# Substitutions in a nanobody directed at the Rus Holliday junction resolvase

The surface covered by the binder lay mostly along one helix of the Rus Holliday junction resolvase from Caudoviricetes. It extended to a neighbouring strand and to the end of a second helix with its following loop, and it mixed nonpolar, polar and charged side chains. Nothing here rests on binding measurements, as every structure and outcome was computed.

Target sequence: MDCLCRVDEHDQLVYRLEFAQRPWTTNAERAGNRWERAELVKTWRSAFHVLAKSEKIPEMEWITVTVEPHQKGGRLQDVGACNPAVKAAVDGIVDAGVLPDDSSQYMKSLLFLPPQNDRNSLVLYIRGAKKERAR

Starting nanobody (VHH, 117 residues): EVQLVESGGGLVQPGGSLRLSCAASGGTSSNNLMGWFRQAPGKEREFVAAIVINIGFPAYADSVKGRFTISADNSKNTAYLQMNSLKPEDTAVYYCAKGRYYSLYDWGQGTLVTVSS

The predicted pose of the binder on its target:
Amino acid sequence: MDCLCRVDEHDQLVYRLEFAQRPWTTNAERAGNRWERAELVKTWRSAFHVLAKSEKIPEMEWITVTVEPHQKGGRLQDVGACNPAVKAAVDGIVDAGVLPDDSSQYMKSLLFLPPQNDRNSLVLYIRGAKKERAR
Amino acid sequence: EVQLVESGGGLVQPGGSLRLSCAASGGTSSNNLMGWFRQAPGKEREFVAAIVINIGFPAYADSVKGRFTISADNSKNTAYLQMNSLKPEDTAVYYCAKGRYYSLYDWGQGTLVTVSS
């Protein structure tokens, strides 16, 4: 039974993905037109697809995601306000083959940190267990 | 129905260079990802490079970083792969790919690159 829980550092992998763009918020999404929103979703989904491939994130049995938003200037976003950007980013990670989908079977949690006022960026920390065991 | 028009490729000596291009036309684009995979004889297809064409954001496999450069012309829906310092292990059929969602891609017909002394 405990063989499946035999964990070393390779079985609990941590990946850091950063996209140097300010994540948009629920309020900005509502205020923008549909063409701008569609383009943002496509762009961010594609960017995190590329980031996951570049970092060689393997297929995972499950993941957790910690969200670290950054903005330069302006009113600081409320915690969790950037969820639309994070949804697009996670869809990109799924597109890269990291998970079959983002259902609760595979995507265990999202933790939103408060935004930092230093630069325009979104950082995701991806933790999880590799699906296939090495021999 | 997306059509991918590939060009470039051929035979080159080790240390040489080649430039591949891929233009997408037709069909409805579902995302902004274009790139290349390659398949050597007896091996599985592997990721080489990709770019988010509307913002020029690239990514590379470790094996080609520093040697290959991917770029895009968004106005032409075209991606380019500049391959420098080519090695015999780069010999493969290079497939242009345009990303869809859920790990799906539209594929070009493939372009043979042979690096041989």

Residues were numbered sequentially along each chain, without an antibody numbering scheme. In the starting model, the binder's CDR1 loop lay against target S46, H49 and V50, while CDR2 covered target F19 and the helix from T43 to L51. CDR3 reached target R45, H49, D95 and G97. Each candidate was made from the best design so far, the incumbent, and compared with it.

## L33->I and Y102->K

The substitutions L33->I in CDR1 and Y102->K in CDR3 gave a large predicted gain. Binder L33 had rested against target H49 and V50, and isoleucine kept these contacts while adding S46. Nearby, binder V52 gained contact with target V50. Lysine preserved the hydrogen bond from position 102 to target D95, which was made through the backbone. Isoleucine, branching closer to the main chain, may have fitted the helix more snugly, but this candidate could not separate the two substitutions. Both were carried forward.

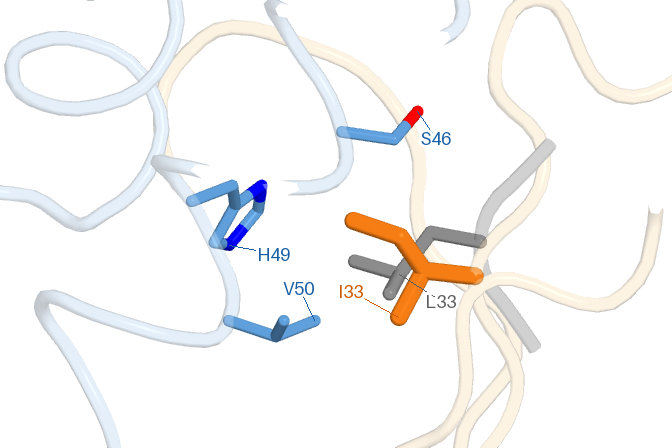
L33->I is shown with the old side chain in gray, the new one in orange, and target S46, H49 and V50 in blue. In every panel, a dashed line is a polar contact in that particular model; some don't hold up in repeat predictions, and the text doesn't count them.

## R100->Q

Predicted affinity increased with R100->Q in CDR3. Arginine and glutamine alike only grazed target H49, and the new contacts appeared elsewhere: a hydrogen bond from binder N32 to target S46, and a salt bridge from framework E46 to target K56. Removing a positive charge near a helix bearing several basic residues may have let the binder settle more favourably. This candidate became the incumbent.

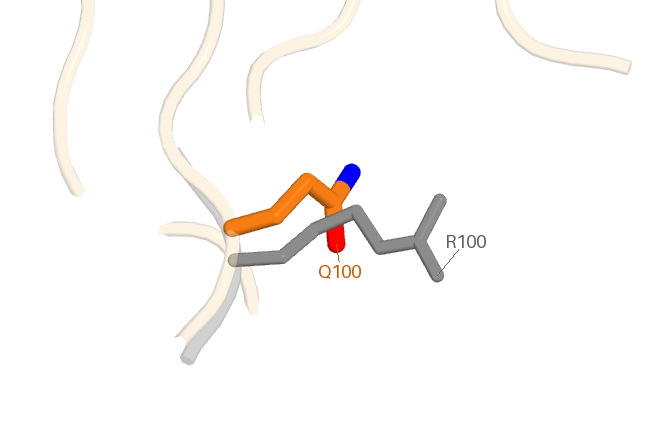
R100->Q is shown with no target residue near enough to be drawn.

## F57->D and Y105->L

Combining F57->D in CDR2 with Y105->L in CDR3 brought a large predicted loss. Binder F57 had filled a nonpolar patch formed by target F19, A47, V50 and L51. Binder Y105 had lain against target H49 and K53, hydrogen bonding to the histidine. The candidate could not be placed reliably, so its contacts were unknown. Burying a carboxylate in the nonpolar patch would probably be costly, although losing the tyrosine could also have contributed.

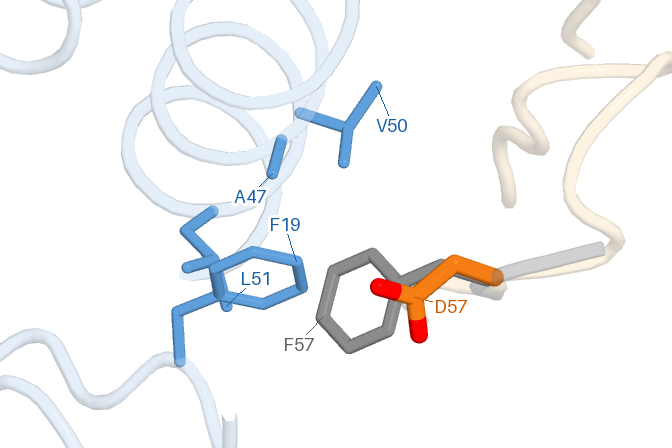
F57->D is shown with the variant laid onto the earlier design's pose, beside target F19, A47, V50 and L51.

## S29->R

Predicted affinity was essentially unchanged by S29->R in CDR1. The serine had only brushed target K42, and arginine found no lasting partner, while binder Y101 lost its contact with target R45. Position 29 appeared to lie at the rim of the interface, where a long side chain could remain in solvent. The incumbent was retained.

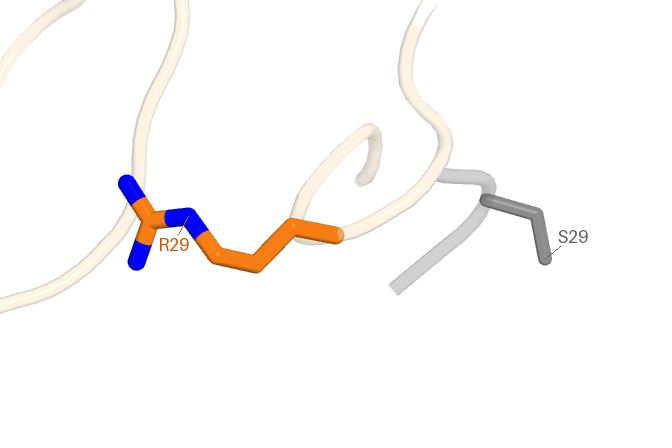
S29->R is shown with the old binder laid onto the new pose and no target residue within drawing range.

## I33->L and K102->F

The candidate carrying I33->L and K102->F was a much poorer predicted binder. In the incumbent, I33 touched target S46, H49 and V50, while K102 made a main-chain hydrogen bond with target D95 and also bonded to the backbone of target P100. No dependable arrangement emerged for the candidate. A looser fit in CDR1, an unsuitable ring in CDR3, or both could have been responsible.

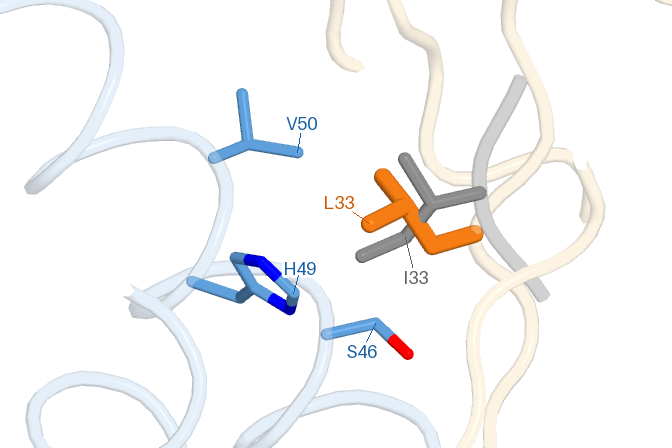
I33->L is shown beside target S46, H49 and V50.

## N54->T and A59->N

Predicted affinity decreased sharply with N54->T and A59->N, both in CDR2. Binder N54 had hydrogen bonded to target E39 and T43, and binder A59 had sat against target V50. The candidate's position on the target was uncertain. Threonine may have been too short to replace the amide's bonds, while asparagine would have brought a larger, polar group against valine. Neither substitution was examined alone.

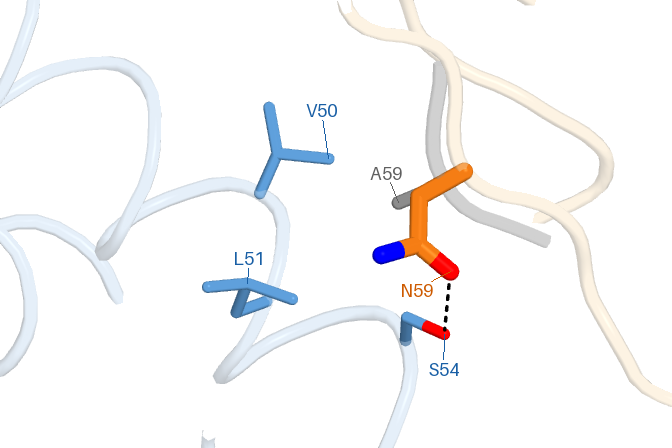
A59->N is shown beside target V50, L51 and S54.

## F57->Y and Y101->K

Together, F57->Y and Y101->K were expected to hurt binding greatly. Tyrosine at 57 retained target F19 and L51 but lost A47 and V50. In CDR3, Y101 had leaned on target R45, whereas lysine held no stable contact. The bonds from binder N32 to target S46 and from binder E46 to target K56 also disappeared. The added hydroxyl may have displaced the ring from the nonpolar patch, and the lysine may have been repelled by the arginine.

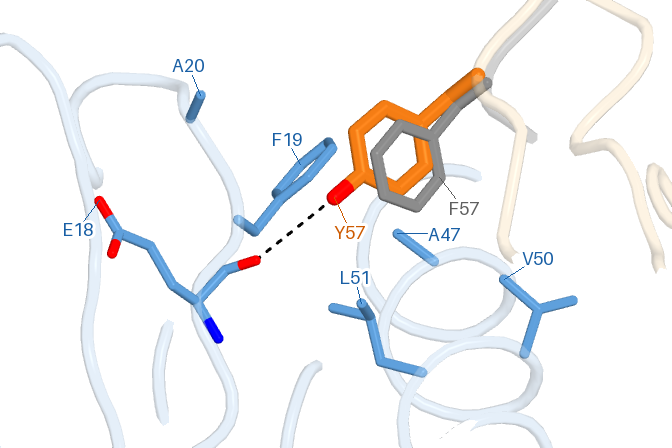
F57->Y is shown among target E18, F19, A20, A47, V50 and L51.

## S29->T and Y105->I

A predicted loss followed S29->T and Y105->I. Threonine gave up the serine's marginal contact with target K42, and isoleucine kept none of the tyrosine's interactions with target H49 and K53. Binder S103 also lost its main-chain hydrogen bond with target D95. Position 105 had more to lose and seemed the likelier cause, though the pairing left this unproven.

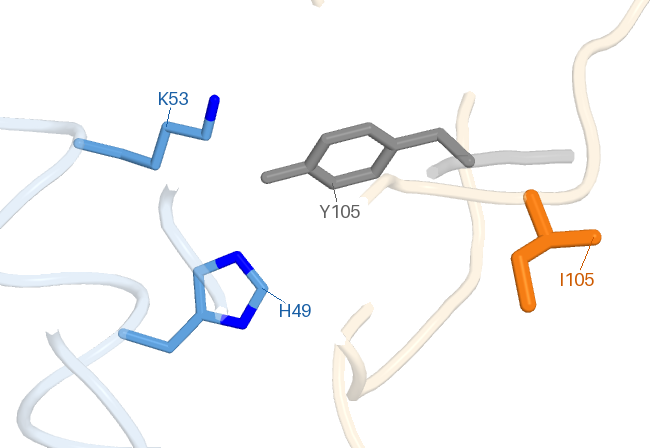
Y105->I is shown beside target H49 and K53.

## I33->K and A50->R

With I33->K in CDR1 and A50->R in CDR2, predicted affinity was far lower. Both original binder residues had touched target V50, with I33 also meeting target S46 and H49. Modelling yielded no trustworthy placement for the candidate. Long, positively charged side chains were plausibly ill suited to the close, nonpolar fit around the valine.

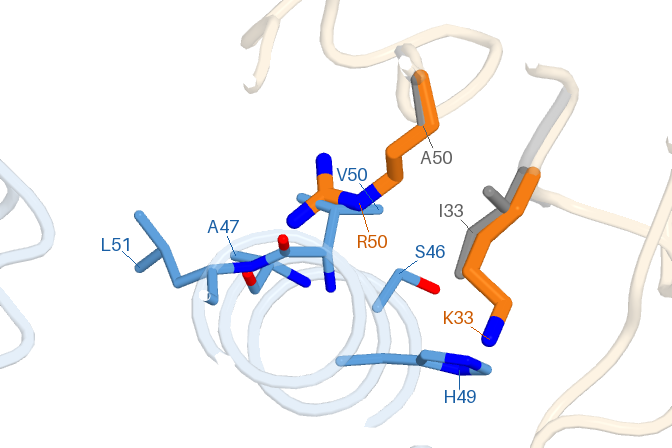
I33->K and A50->R are shown with the variant laid onto the earlier design's pose, beside target S46, A47, H49, V50 and L51.

## V52->L and F57->Y

The CDR2 substitutions V52->L and F57->Y made a poorer predicted binder. Leucine kept the valine's contacts with target S46 and V50 and added F19 and A47. Tyrosine stayed against target F19 but left A47, V50 and L51 for A20, to whose backbone it hydrogen bonded. In CDR3, Y101 parted from target R45, and S103 lost its main-chain bond with target D95. The new contacts apparently did not compensate for those surrendered.

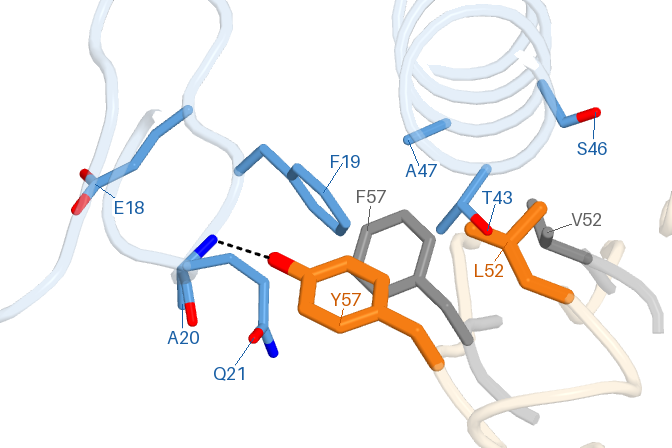
F57->Y and V52->L are shown among target E18, F19, A20, Q21, T43, S46 and A47.

## Y101->L

Predicted affinity decreased with Y101->L. Unlike tyrosine, leucine made no persistent contact with target R45. Binder N32 exchanged its hydrogen bond to target S46 for a backbone one and gained a bond to target K42, and binder V52 reached target A47, but the salt bridge to target K56 was lost. A flat ring may suit the arginine better than an aliphatic chain, consistent with lysine's earlier failure to hold this contact.

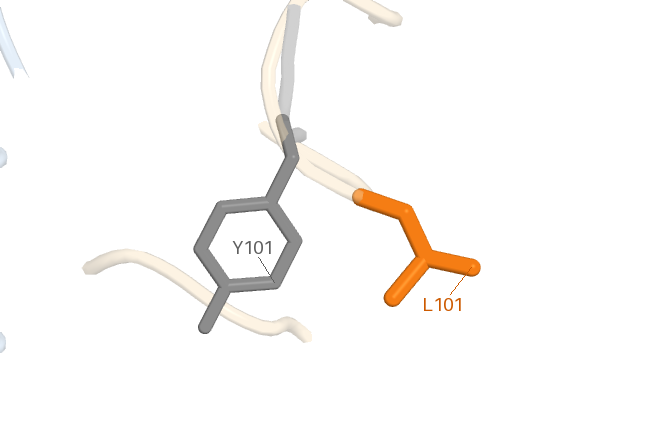
Y101->L is shown with the old binder laid onto the new pose and no target residue close enough to appear.

## Y105->M

The substitution Y105->M was expected to hurt binding. Methionine maintained neither the hydrogen bond to target H49 nor the packing against H49 and K53. Binder K102 gained contact with target G97, but binder S103 lost its main-chain bond with target D95, as it had in the candidate with isoleucine at 105. The tyrosine may therefore have helped to position the neighbouring CDR3 backbone.

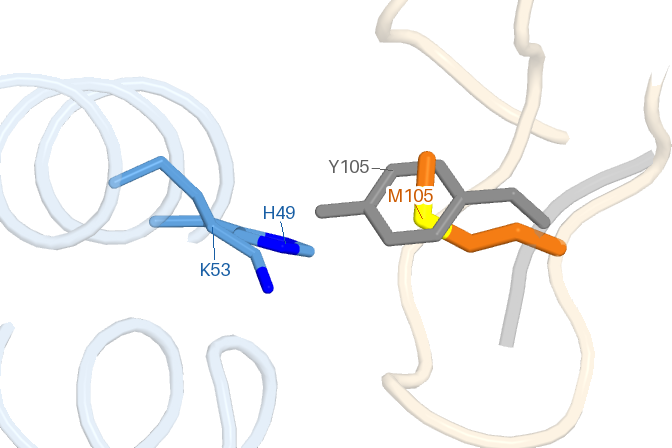
Y105->M is shown beside target H49 and K53.

## I55->Q

A large predicted loss came from I55->Q in CDR2. Isoleucine had nestled against target F19 and T43, and with glutamine the binder had no well-defined position. Since nothing else was changed, the result suggested that this site needed a nonpolar side chain, probably because an amide would shed water without finding adequate partners.

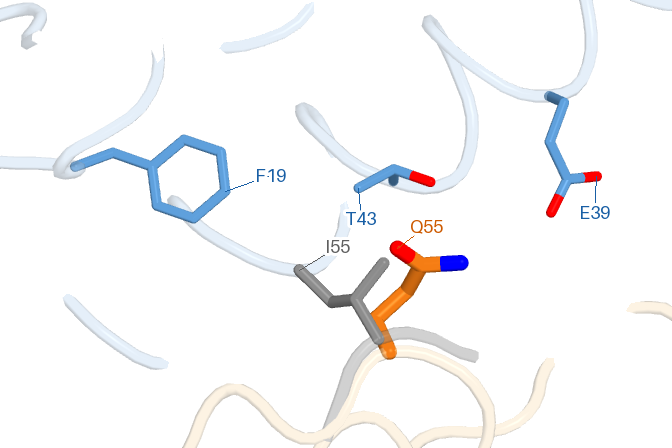
I55->Q is shown with the variant laid onto the earlier design's pose, beside target F19, E39 and T43.

## K102->F

Predicted affinity was lower with K102->F alone. The binder adopted a different pose, in which phenylalanine lay against target R16, replacing the lysine's hydrogen bonds to target D95 and P100. The loss was smaller than when I33->L had accompanied this substitution, which suggested that isoleucine at 33 made a contribution of its own.

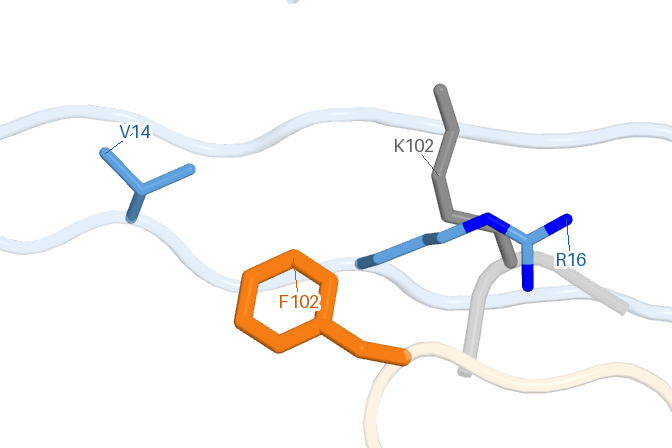
K102->F is shown with the old binder laid onto the new pose, beside target V14 and R16.

## Y105->F

The candidate with Y105->F was a far poorer predicted binder. Lacking the hydroxyl, phenylalanine could not hydrogen bond to target H49, and it only skimmed H49 and K53. The hydroxyl thus appeared to anchor the ring. The contacts did not explain why this conservative substitution cost more than methionine.

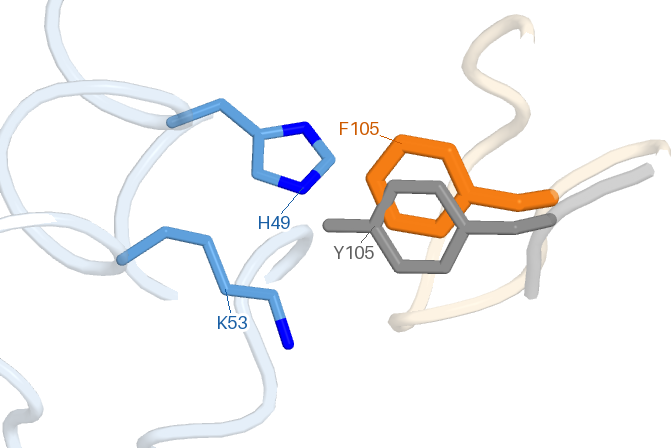
Y105->F is shown beside target H49 and K53.

## The design with L33->I, R100->Q and Y102->K

The best design overall was the second candidate, which carried L33->I, R100->Q and Y102->K. Its predicted affinity was much higher than that of the starting nanobody, and its interface was modelled with confidence.

Final sequence: EVQLVESGGGLVQPGGSLRLSCAASGGTSSNNIMGWFRQAPGKEREFVAAIVINIGFPAYADSVKGRFTISADNSKNTAYLQMNSLKPEDTAVYYCAKGQYKSLYDWGQGTLVTVSS

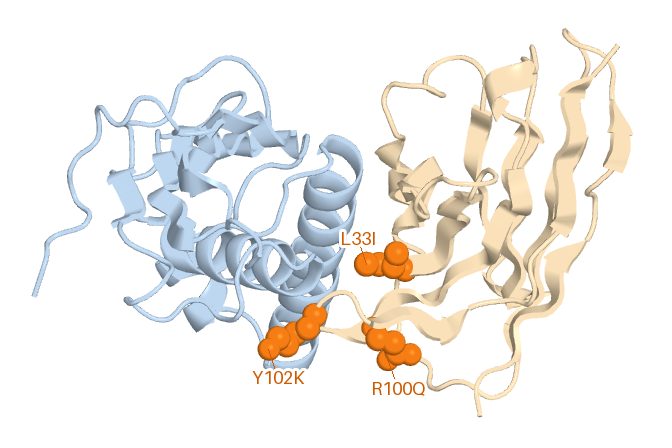
The whole final complex is shown with the target in pale blue, the binder in pale orange, and the side chains that differ from the start as orange spheres.

The predictions favoured a nonpolar centre over target F19, A47, V50 and L51. The binder supplied it through isoleucines at 33 and 55, phenylalanine at 57, and the compact A50, V52 and A59, although only position 55 was varied alone. Around this centre, binder N32 bonded to target S46, N54 to target E39 and T43, and framework E46 to target K56.

In CDR3, the predictions favoured glutamine over arginine at 100, tyrosine at 101 against target R45, and tyrosine with its hydroxyl at 105 against target H49 and K53. Binder K102 and S103 held the target backbone around D95. The changes to avoid, on these predictions, were charged or polar groups in the nonpolar centre, phenylalanine at 102, and replacement of either tyrosine at 101 or 105.